Mutating a minibinder against an N-acetyltransferase domain-containing protein

A valine on an exposed helix lay at the heart of the site on the target, an N-acetyltransferase domain-containing protein. Small hydrophobic side chains surrounded it, with glutamates around the rim.

Target sequence: MDIRRAATVAEVVAAEHLFDNPARPEWAERFLTTAGHHLLLAYADGGPAGFVSGVETVHPDKGTEMFLYELAVDEPYRRRGIGRALVERLAALARERGCYGMWVGVDAGNDVALAAYRSAGGKDDGTCTVLTWDFASRDA

Starting minibinder, 66 residues: GFTEELELYKLKNGTYVLIHRVSREKDGKIKTLTAAIEFDDEKDLDKVKEILDGEAEKMKAALAAQ

In silico complex, binder last:
């Protein structure tokens, strides 16, 4: 298993089966050229098998914190420690980047994701309410 | 059978990405594998297409083995 930070649009697009939606090349380009945005890809059998993404959040009074945004492992490759390895590698990147910490939000009932995060050293820190604003509606 | 999509995209930095998607329906599910190559010179398009055609055959074999 090999874990690398994605550096090119081609690398991101080639991994799009791991995302909820097909990648858009222009959005992938923006992601890769935006400071503090990271996509780590795990490769198995010569192809992308999983990913983790993180975003550095800069605070004027706290410094920089890594937000683990998404984690996914392709179904055939689950339960092989890939999720744990991806989280551990993002945590290592966060330390290298000078982040004071890393956090992730996860649904309380998602025991598989919780197990992966805890095995990678995550500690429970409470619960929160998720609120959303939807700006993508087109017509009334 | 397989469904295939070929897309050429020009990036802001002036380079190109050629994208080849291969999809297969099996047991009511659609699975897609994607290969992509970035290249600088539009004159290389035919050569890059040839490389991606080879990758597409590998992707079809991988989907068929599932």
């Amino acid at each position: 298993m090999d874990i690398r930070r994605a550096a090119t649009v081609a690398e991101v697009v080639a991994a799009e089966h791991l995302f909820d939606n097909p990648a858009r090349p222009e959005w992938a380009e923006r992601f890769l050229t935006t400071a503090g945005h990271h996509l780590l890809l795990a490769y198995a059998d010569g192809g992308p098998a999983g990913f983790v993404s993180g975003v550095e959040t800069v605070h004027p009074d706290k410094g920089t914190e890594m937000f683990l945004y998404e984690l996914a492992v392709d179904e055939p490759y689950r339960r092989r420690g890939i999720g744990r390895a991806l989280v551990e590698r993002l945590a290592a990147l966060a330390r290298e980047r000078g982040c004071y910490g890393m956090w992730v939000g996860v649904d309380a009932g998602n025991d598989v994701a919780l197990a992966a995060y805890r095995s990678a050293g995550g500690k429970d820190d409470g619960t929160c309410t998720v609120l959303t604003w939807d700006f993508a509606s087109r017509d009334a | 059978g397989f469904t295939e999509e070929l897309e050429l995209y020009k990036l802001k930095n002036g380079t190109y990405v050629l994208i080849h998607r291969v999809s297969r329906e099996k047991d009511g599910k659609i699975k897609t594998l994607t290969a992509a190559i970035e290249f600088d010179d539009e004159k290389d398009l035919d050569k890059v297409k040839e490389i991606l055609d080879g990758e597409a055959e590998k992707m079809k074999a991988a989907l068929a083995a599932q």

All structures and binding effects described here were computed, and none was measured in an experiment.

The binder laid three strands across that valine, target Val13, and its neighbours. Each mutant was made from the running best, initially the starting design, and compared with it. Residues below belong to the binder unless marked as the target's.

1. The I30L and A36F mutant was expected to be a far weaker binder. Ile30 had made no lasting contact, whereas Ala36, on the third strand, had rested against target Ala10 and Val13. The mutant could not be placed reliably, perhaps because a phenyl ring did not fit where a methyl group had sat.

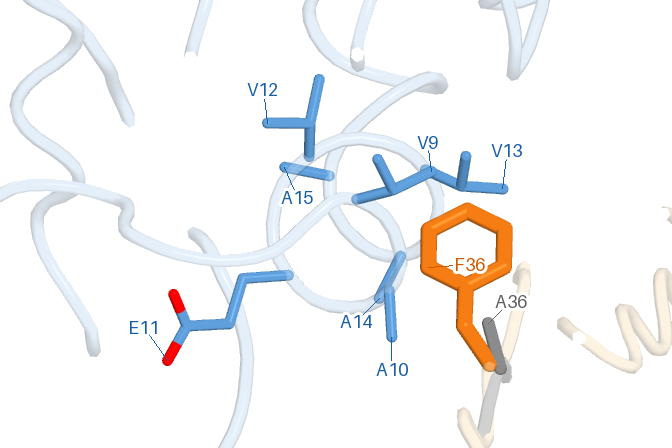
A36F, overlaid on the earlier pose near target Ala10, Val13 and Ala14, with the old side chain gray, the new one orange and target residues blue. Throughout, dashed lines are the polar contacts of just the one model drawn; only those that persist from model to model count as bonds in the text.

2. With I19M alone, predicted binding stayed about the same. On the second strand, methionine kept isoleucine's contact with target Val13 and also reached target Pro25. Leu33 met target His17, but Val17 lost target Val9 and Ala36 lost target Val13, so gains and losses may have cancelled.

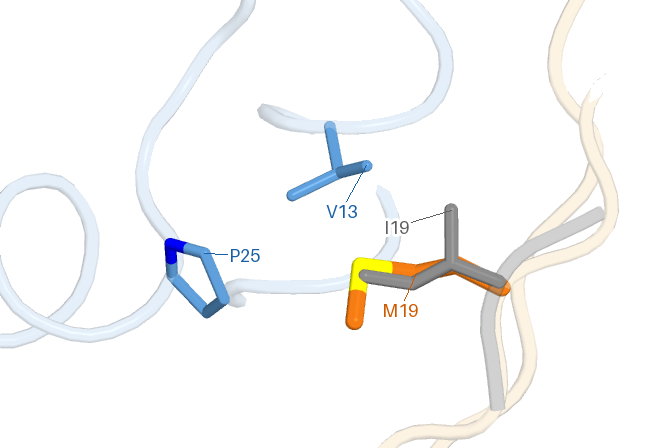
I19M beside target Val13 and Pro25.

3. Combining K12S, I19L and A36F was expected to give a much weaker binder. Lys12, in a loop, had formed a backbone hydrogen bond with target Glu29, while Ile19 and Ala36 had shared target Val13. No dependable binding arrangement emerged. Phe36 was again a suspect, though not tested alone.

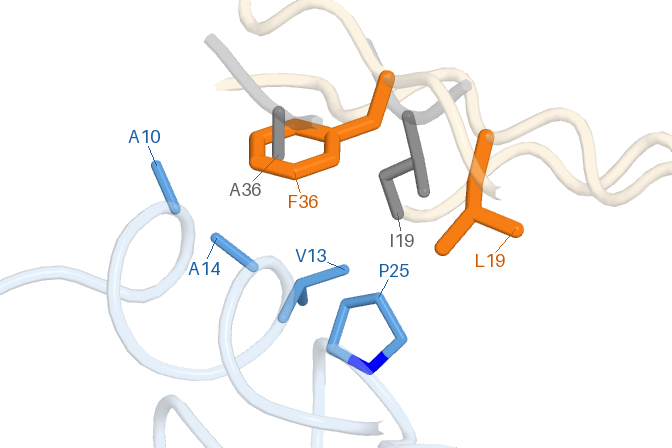
A36F and I19L with target Ala10, Val13, Ala14 and Pro25.

4. A far weaker binder was predicted from I19F with A36M. Both mutations enlarged side chains that had touched target Val13, and the mutant's position became uncertain. Although still hydrophobic, the pair may have overfilled a closely fitted patch.

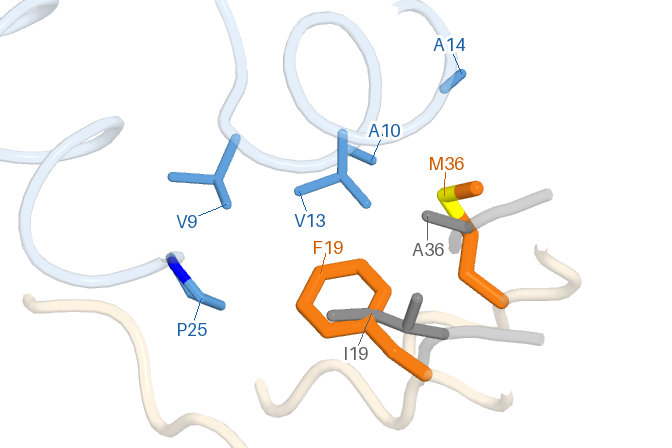
A36M and I19F around target Ala10, Val13 and Pro25.

5. I37A was expected to make a stronger binder, and this mutant became the running best. Both isoleucine and alanine only grazed target Ala10 from the third strand, so direct contacts did not explain the gain.

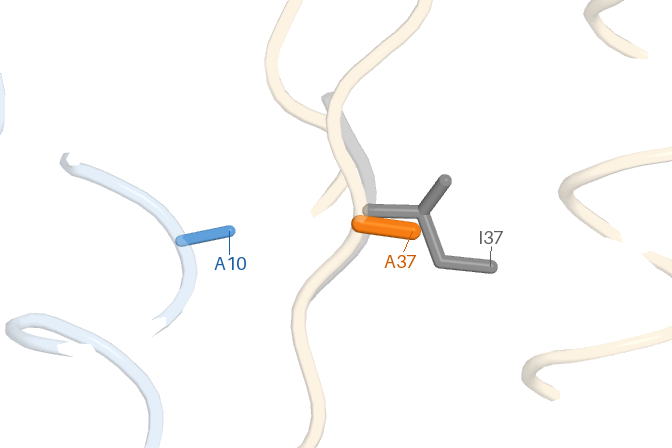
I37A near target Ala10.

6. Together, L33W and A36P gave a much weaker predicted binder. Tryptophan lost Leu33's contact with target His17, while Pro36 touched target Ala10, Val13 and, newly, Ala14. Tyr9 lost a hydrogen bond to target Glu26, and Thr34 left target Ala14. Proline lacks a backbone amide hydrogen and may have distorted the strand.

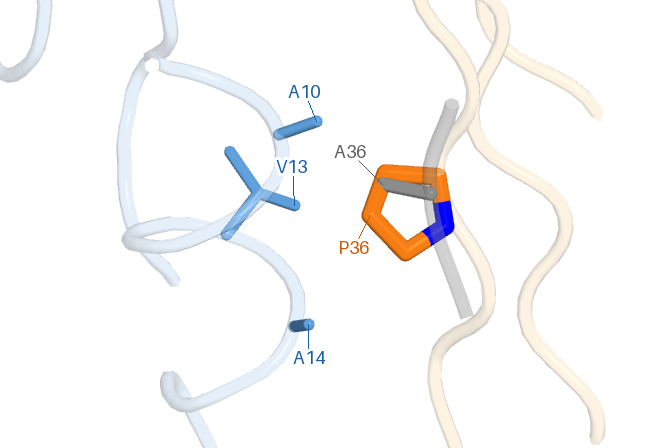
A36P facing target Ala10, Val13 and Ala14.

7. The L33V mutant was expected to be a weaker binder. Valine, shorter than leucine, no longer stayed against target His17, and the hydrogen bond from Tyr9 to target Glu26 disappeared. Since tryptophan had also lost the histidine, leucine's shape seemed to matter more than hydrophobicity alone.

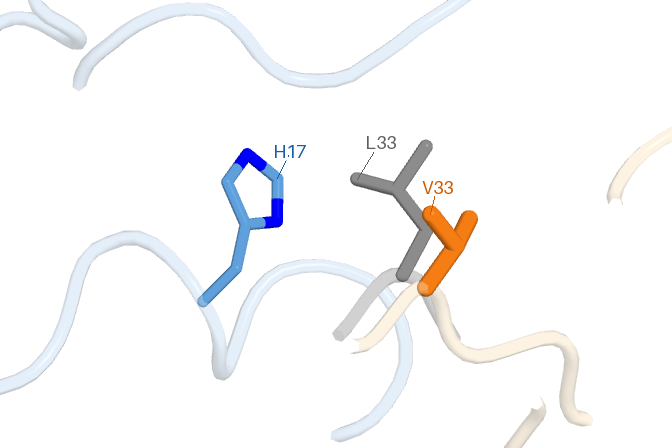
L33V beside target His17.

8. For L11M, R21E and A37G, the prediction was a far weaker binder. Leu11 had covered target Val9, Pro25 and Glu29, and Arg21 had formed a salt bridge with target Glu16. No convincing complex remained. Glu21 may have repelled its former partner and glycine may have loosened the strand, but the effects could not be separated.

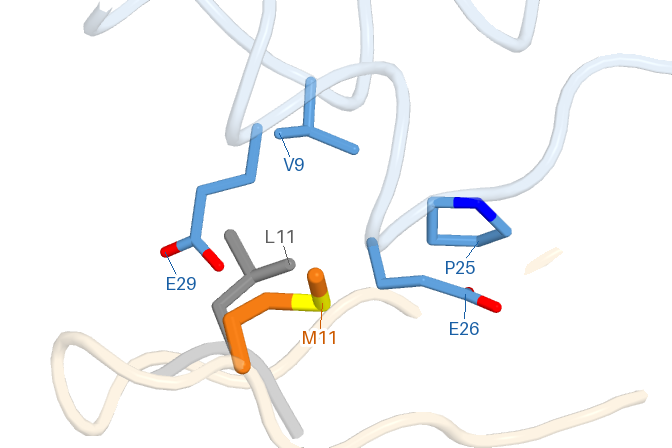
L11M among target Val9, Pro25, Glu26 and Glu29.

9. Pairing N13S with A62K was expected to yield a stronger binder, and both were carried forward. Ser13 preserved the loop's backbone hydrogen bond with target Glu29. On the helix, where Ala62 had made no regular contact, Lys62 donated a hydrogen bond to the backbone of target Asp45. Lysine's reach plausibly helped, although serine may also have contributed.

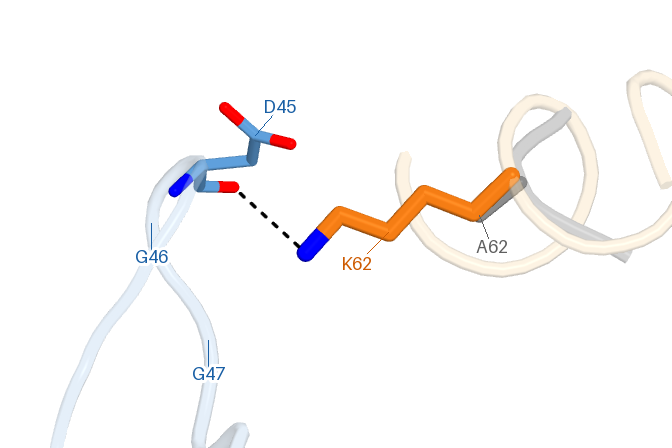
A62K by target Asp45, Gly46 and Gly47.

10. V17A, I19L and R21E made a far weaker binder in the prediction. The original second-strand residues had engaged target Val9, Val13 and Glu16, respectively, and the mutant had no trustworthy placement. Reduced hydrophobic coverage and charge reversal were both plausible causes.

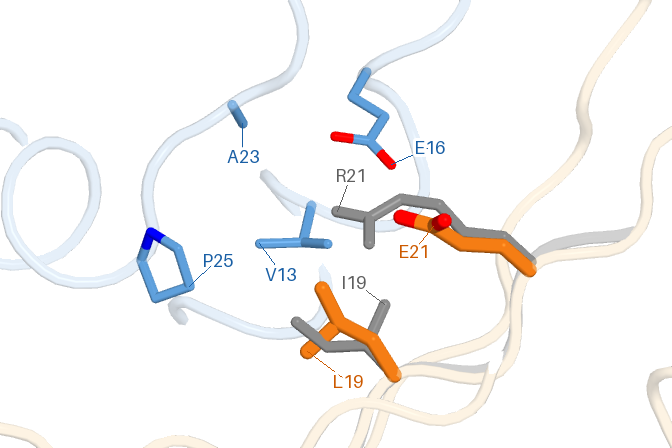
R21E and I19L with target Val13, Glu16, Ala23 and Pro25.

11. The mutant carrying Y9F, L18E and I19M was expected to be a stronger binder and became the running best. On the first strand, Phe9 lay against target Pro25 and Glu26, as tyrosine had. Met19 held target Val13 and added target Pro25, position 18 stayed out of steady contact, and Thr34 lost target Ala14. I19M alone had been neutral earlier, so the gain probably involved its companions or the updated background.

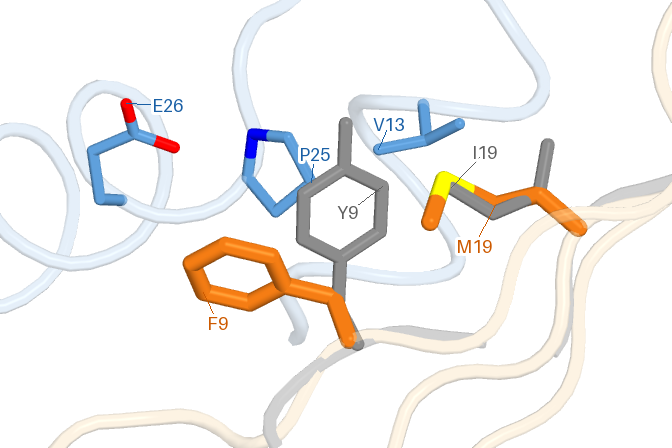
Y9F and I19M near target Val13, Pro25 and Glu26.

12. L11V with M19T was expected to produce a much weaker binder. Val11 kept target Val9 and Glu29, but both shortened side chains lost target Pro25, and Thr19 merely brushed target Val13. Phe9 also lost target Glu26. This patch appeared to need longer nonpolar side chains.

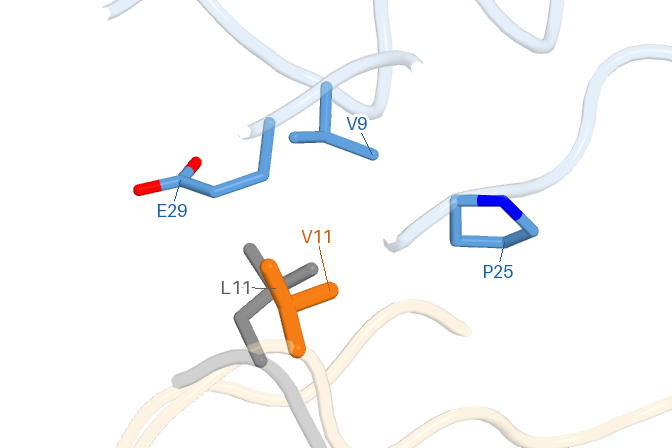
L11V with target Val9, Pro25 and Glu29.

13. A far weaker binder was expected from K12M, S13E and E38D. Both loop positions lost their backbone hydrogen bonds with target Glu29, possibly because Glu13 repelled it. Glu38 had bonded to the backbone of target Val9 and Ala10, at a helix start that suits negative charge. The shorter aspartate gained a bond to target Thr8 but lost the one to target Val9.

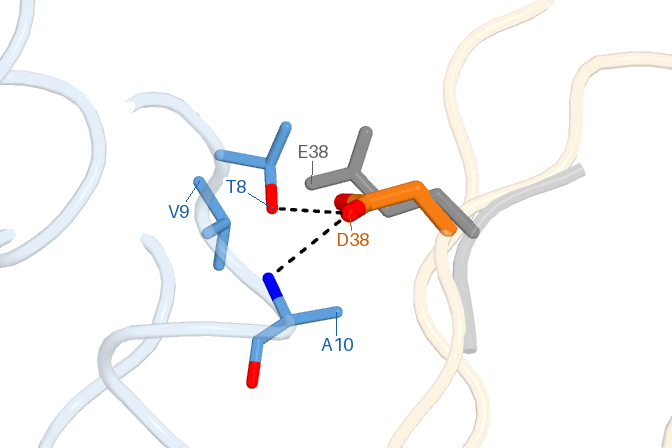
E38D beside target Thr8, Val9 and Ala10.

14. T34M was expected to leave binding essentially unchanged and was not kept. On the third strand, methionine still touched target Val13 and Glu16 and added target Ala14. That packing may have offset the loss of threonine's hydrogen bond to target Glu16 and of Ala36's contact with target Val13.

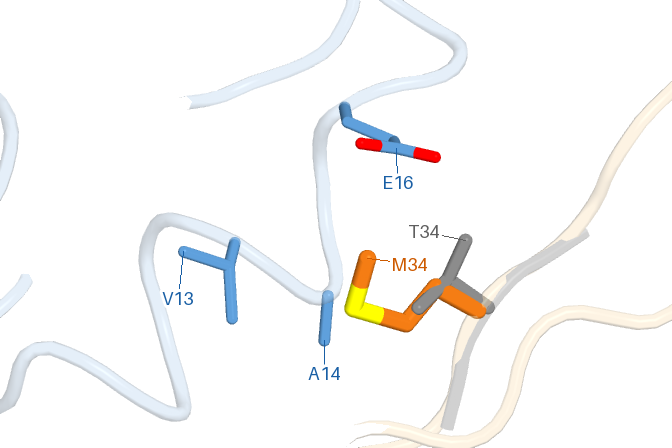
T34M facing target Val13, Ala14 and Glu16.

15. With T34A and M59R, the design was expected to be a far weaker binder. Alanine removed the hydroxyl that had bonded to target Glu16, while Met59, on the helix, had no persistent target contact. The mutant found no reliable position, leaving the cause unresolved.

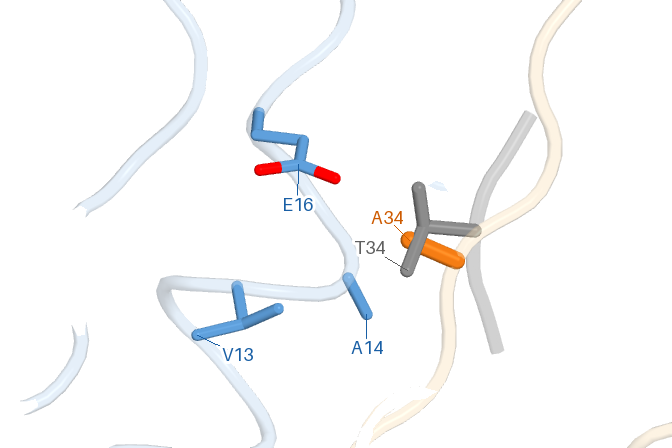
T34A, overlaid on the earlier pose near target Val13, Ala14 and Glu16.

16. T34A with D40K gave a comparable predicted binder, and the running best stood. Ala34 still touched target Val13 and Glu16 without the hydrogen bond, and loop position 40 remained unengaged. Arg21 gained packing against target Glu16 and a bond to the backbone of target Ala23, while Lys62 released target Asp45. Threonine's hydroxyl thus appeared dispensable here.

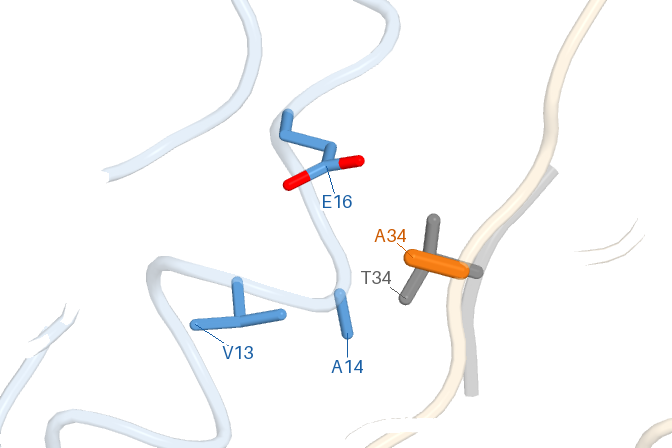
T34A with target Val13, Ala14 and Glu16.

17. F9Y, L11R and A36Y were together expected to make a much weaker binder. No credible complex was found. Tyrosine had been accommodated at position 9 before, so suspicion fell on the charge introduced beside target Val9 and Pro25, and on the ring facing target Ala10 and Val13.

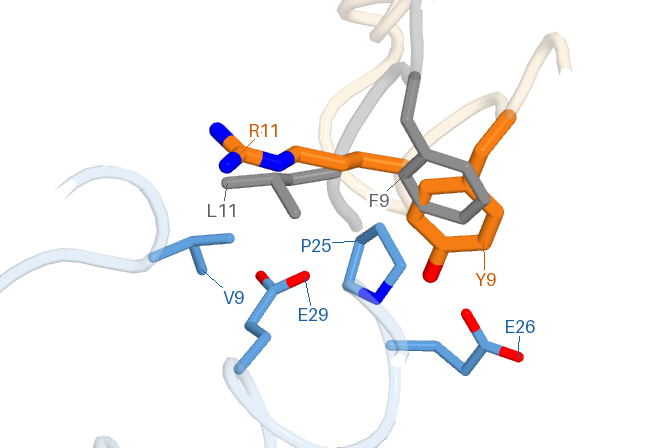
L11R and F9Y among target Val9, Pro25, Glu26 and Glu29.

18. On its own, M59R was expected to give a weaker binder. Neither side chain consistently met the target, although Glu38 lost its packing against target Thr8. The effect was presumably indirect, perhaps through the binder's own fold, and may have contributed to the larger drop in mutant 15.

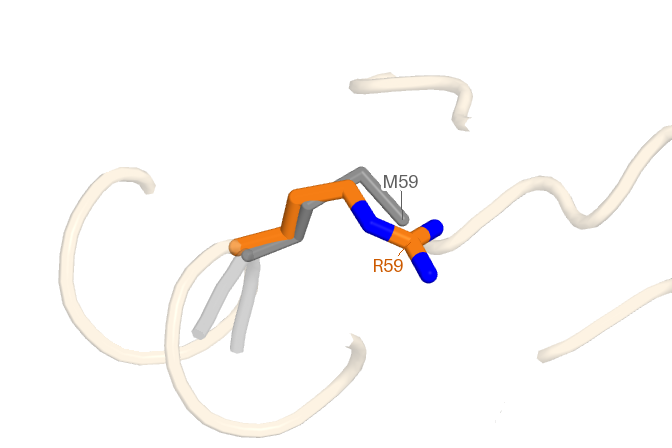
M59R, with no target residue near enough to be drawn.

The overall best was mutant 11, which carried Y9F, N13S, L18E, I19M, I37A and A62K. It had a confidently modelled interface and was expected to be a far stronger binder than the starting design.

Final sequence: GFTEELELFKLKSGTYVEMHRVSREKDGKIKTLTAAAEFDDEKDLDKVKEILDGEAEKMKAKLAAQ

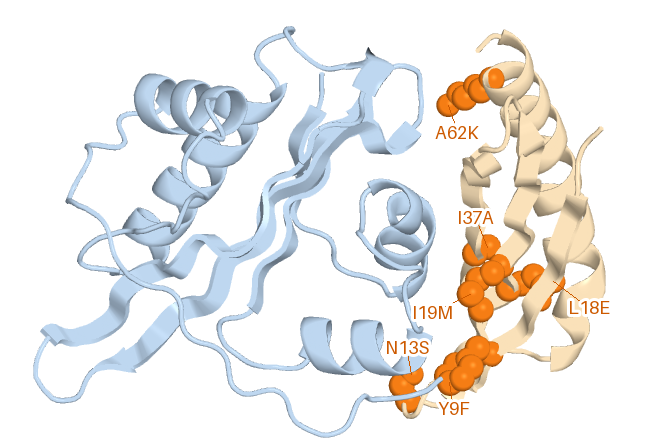
The final complex, with the target pale blue, the binder pale orange and side chains changed from the start as orange spheres.

Against this target, the predictions favored closely fitted nonpolar side chains: Phe9, Leu11, Val17 and Met19 over target Val9, Val13 and Pro25, Leu33 against target His17, and a small Ala36 against target Ala10 and Val13. Position 34 was more permissive, and alanine was preferred to isoleucine at 37. At the rim, the favored design paired Arg21 with target Glu16, Glu38 with the backbone of target Val9 and Ala10, the backbone of Lys12 and Ser13 with target Glu29, and Lys62 with the backbone of target Asp45.

The predictions disfavored valine at 33 and arginine at 59, each tested alone. On the less certain evidence of combined mutations, they also argued against bulk or proline at 36, glutamate at 13 or 21, arginine at 11, and shorter side chains at 11, 17 or 38, as well as threonine at 19.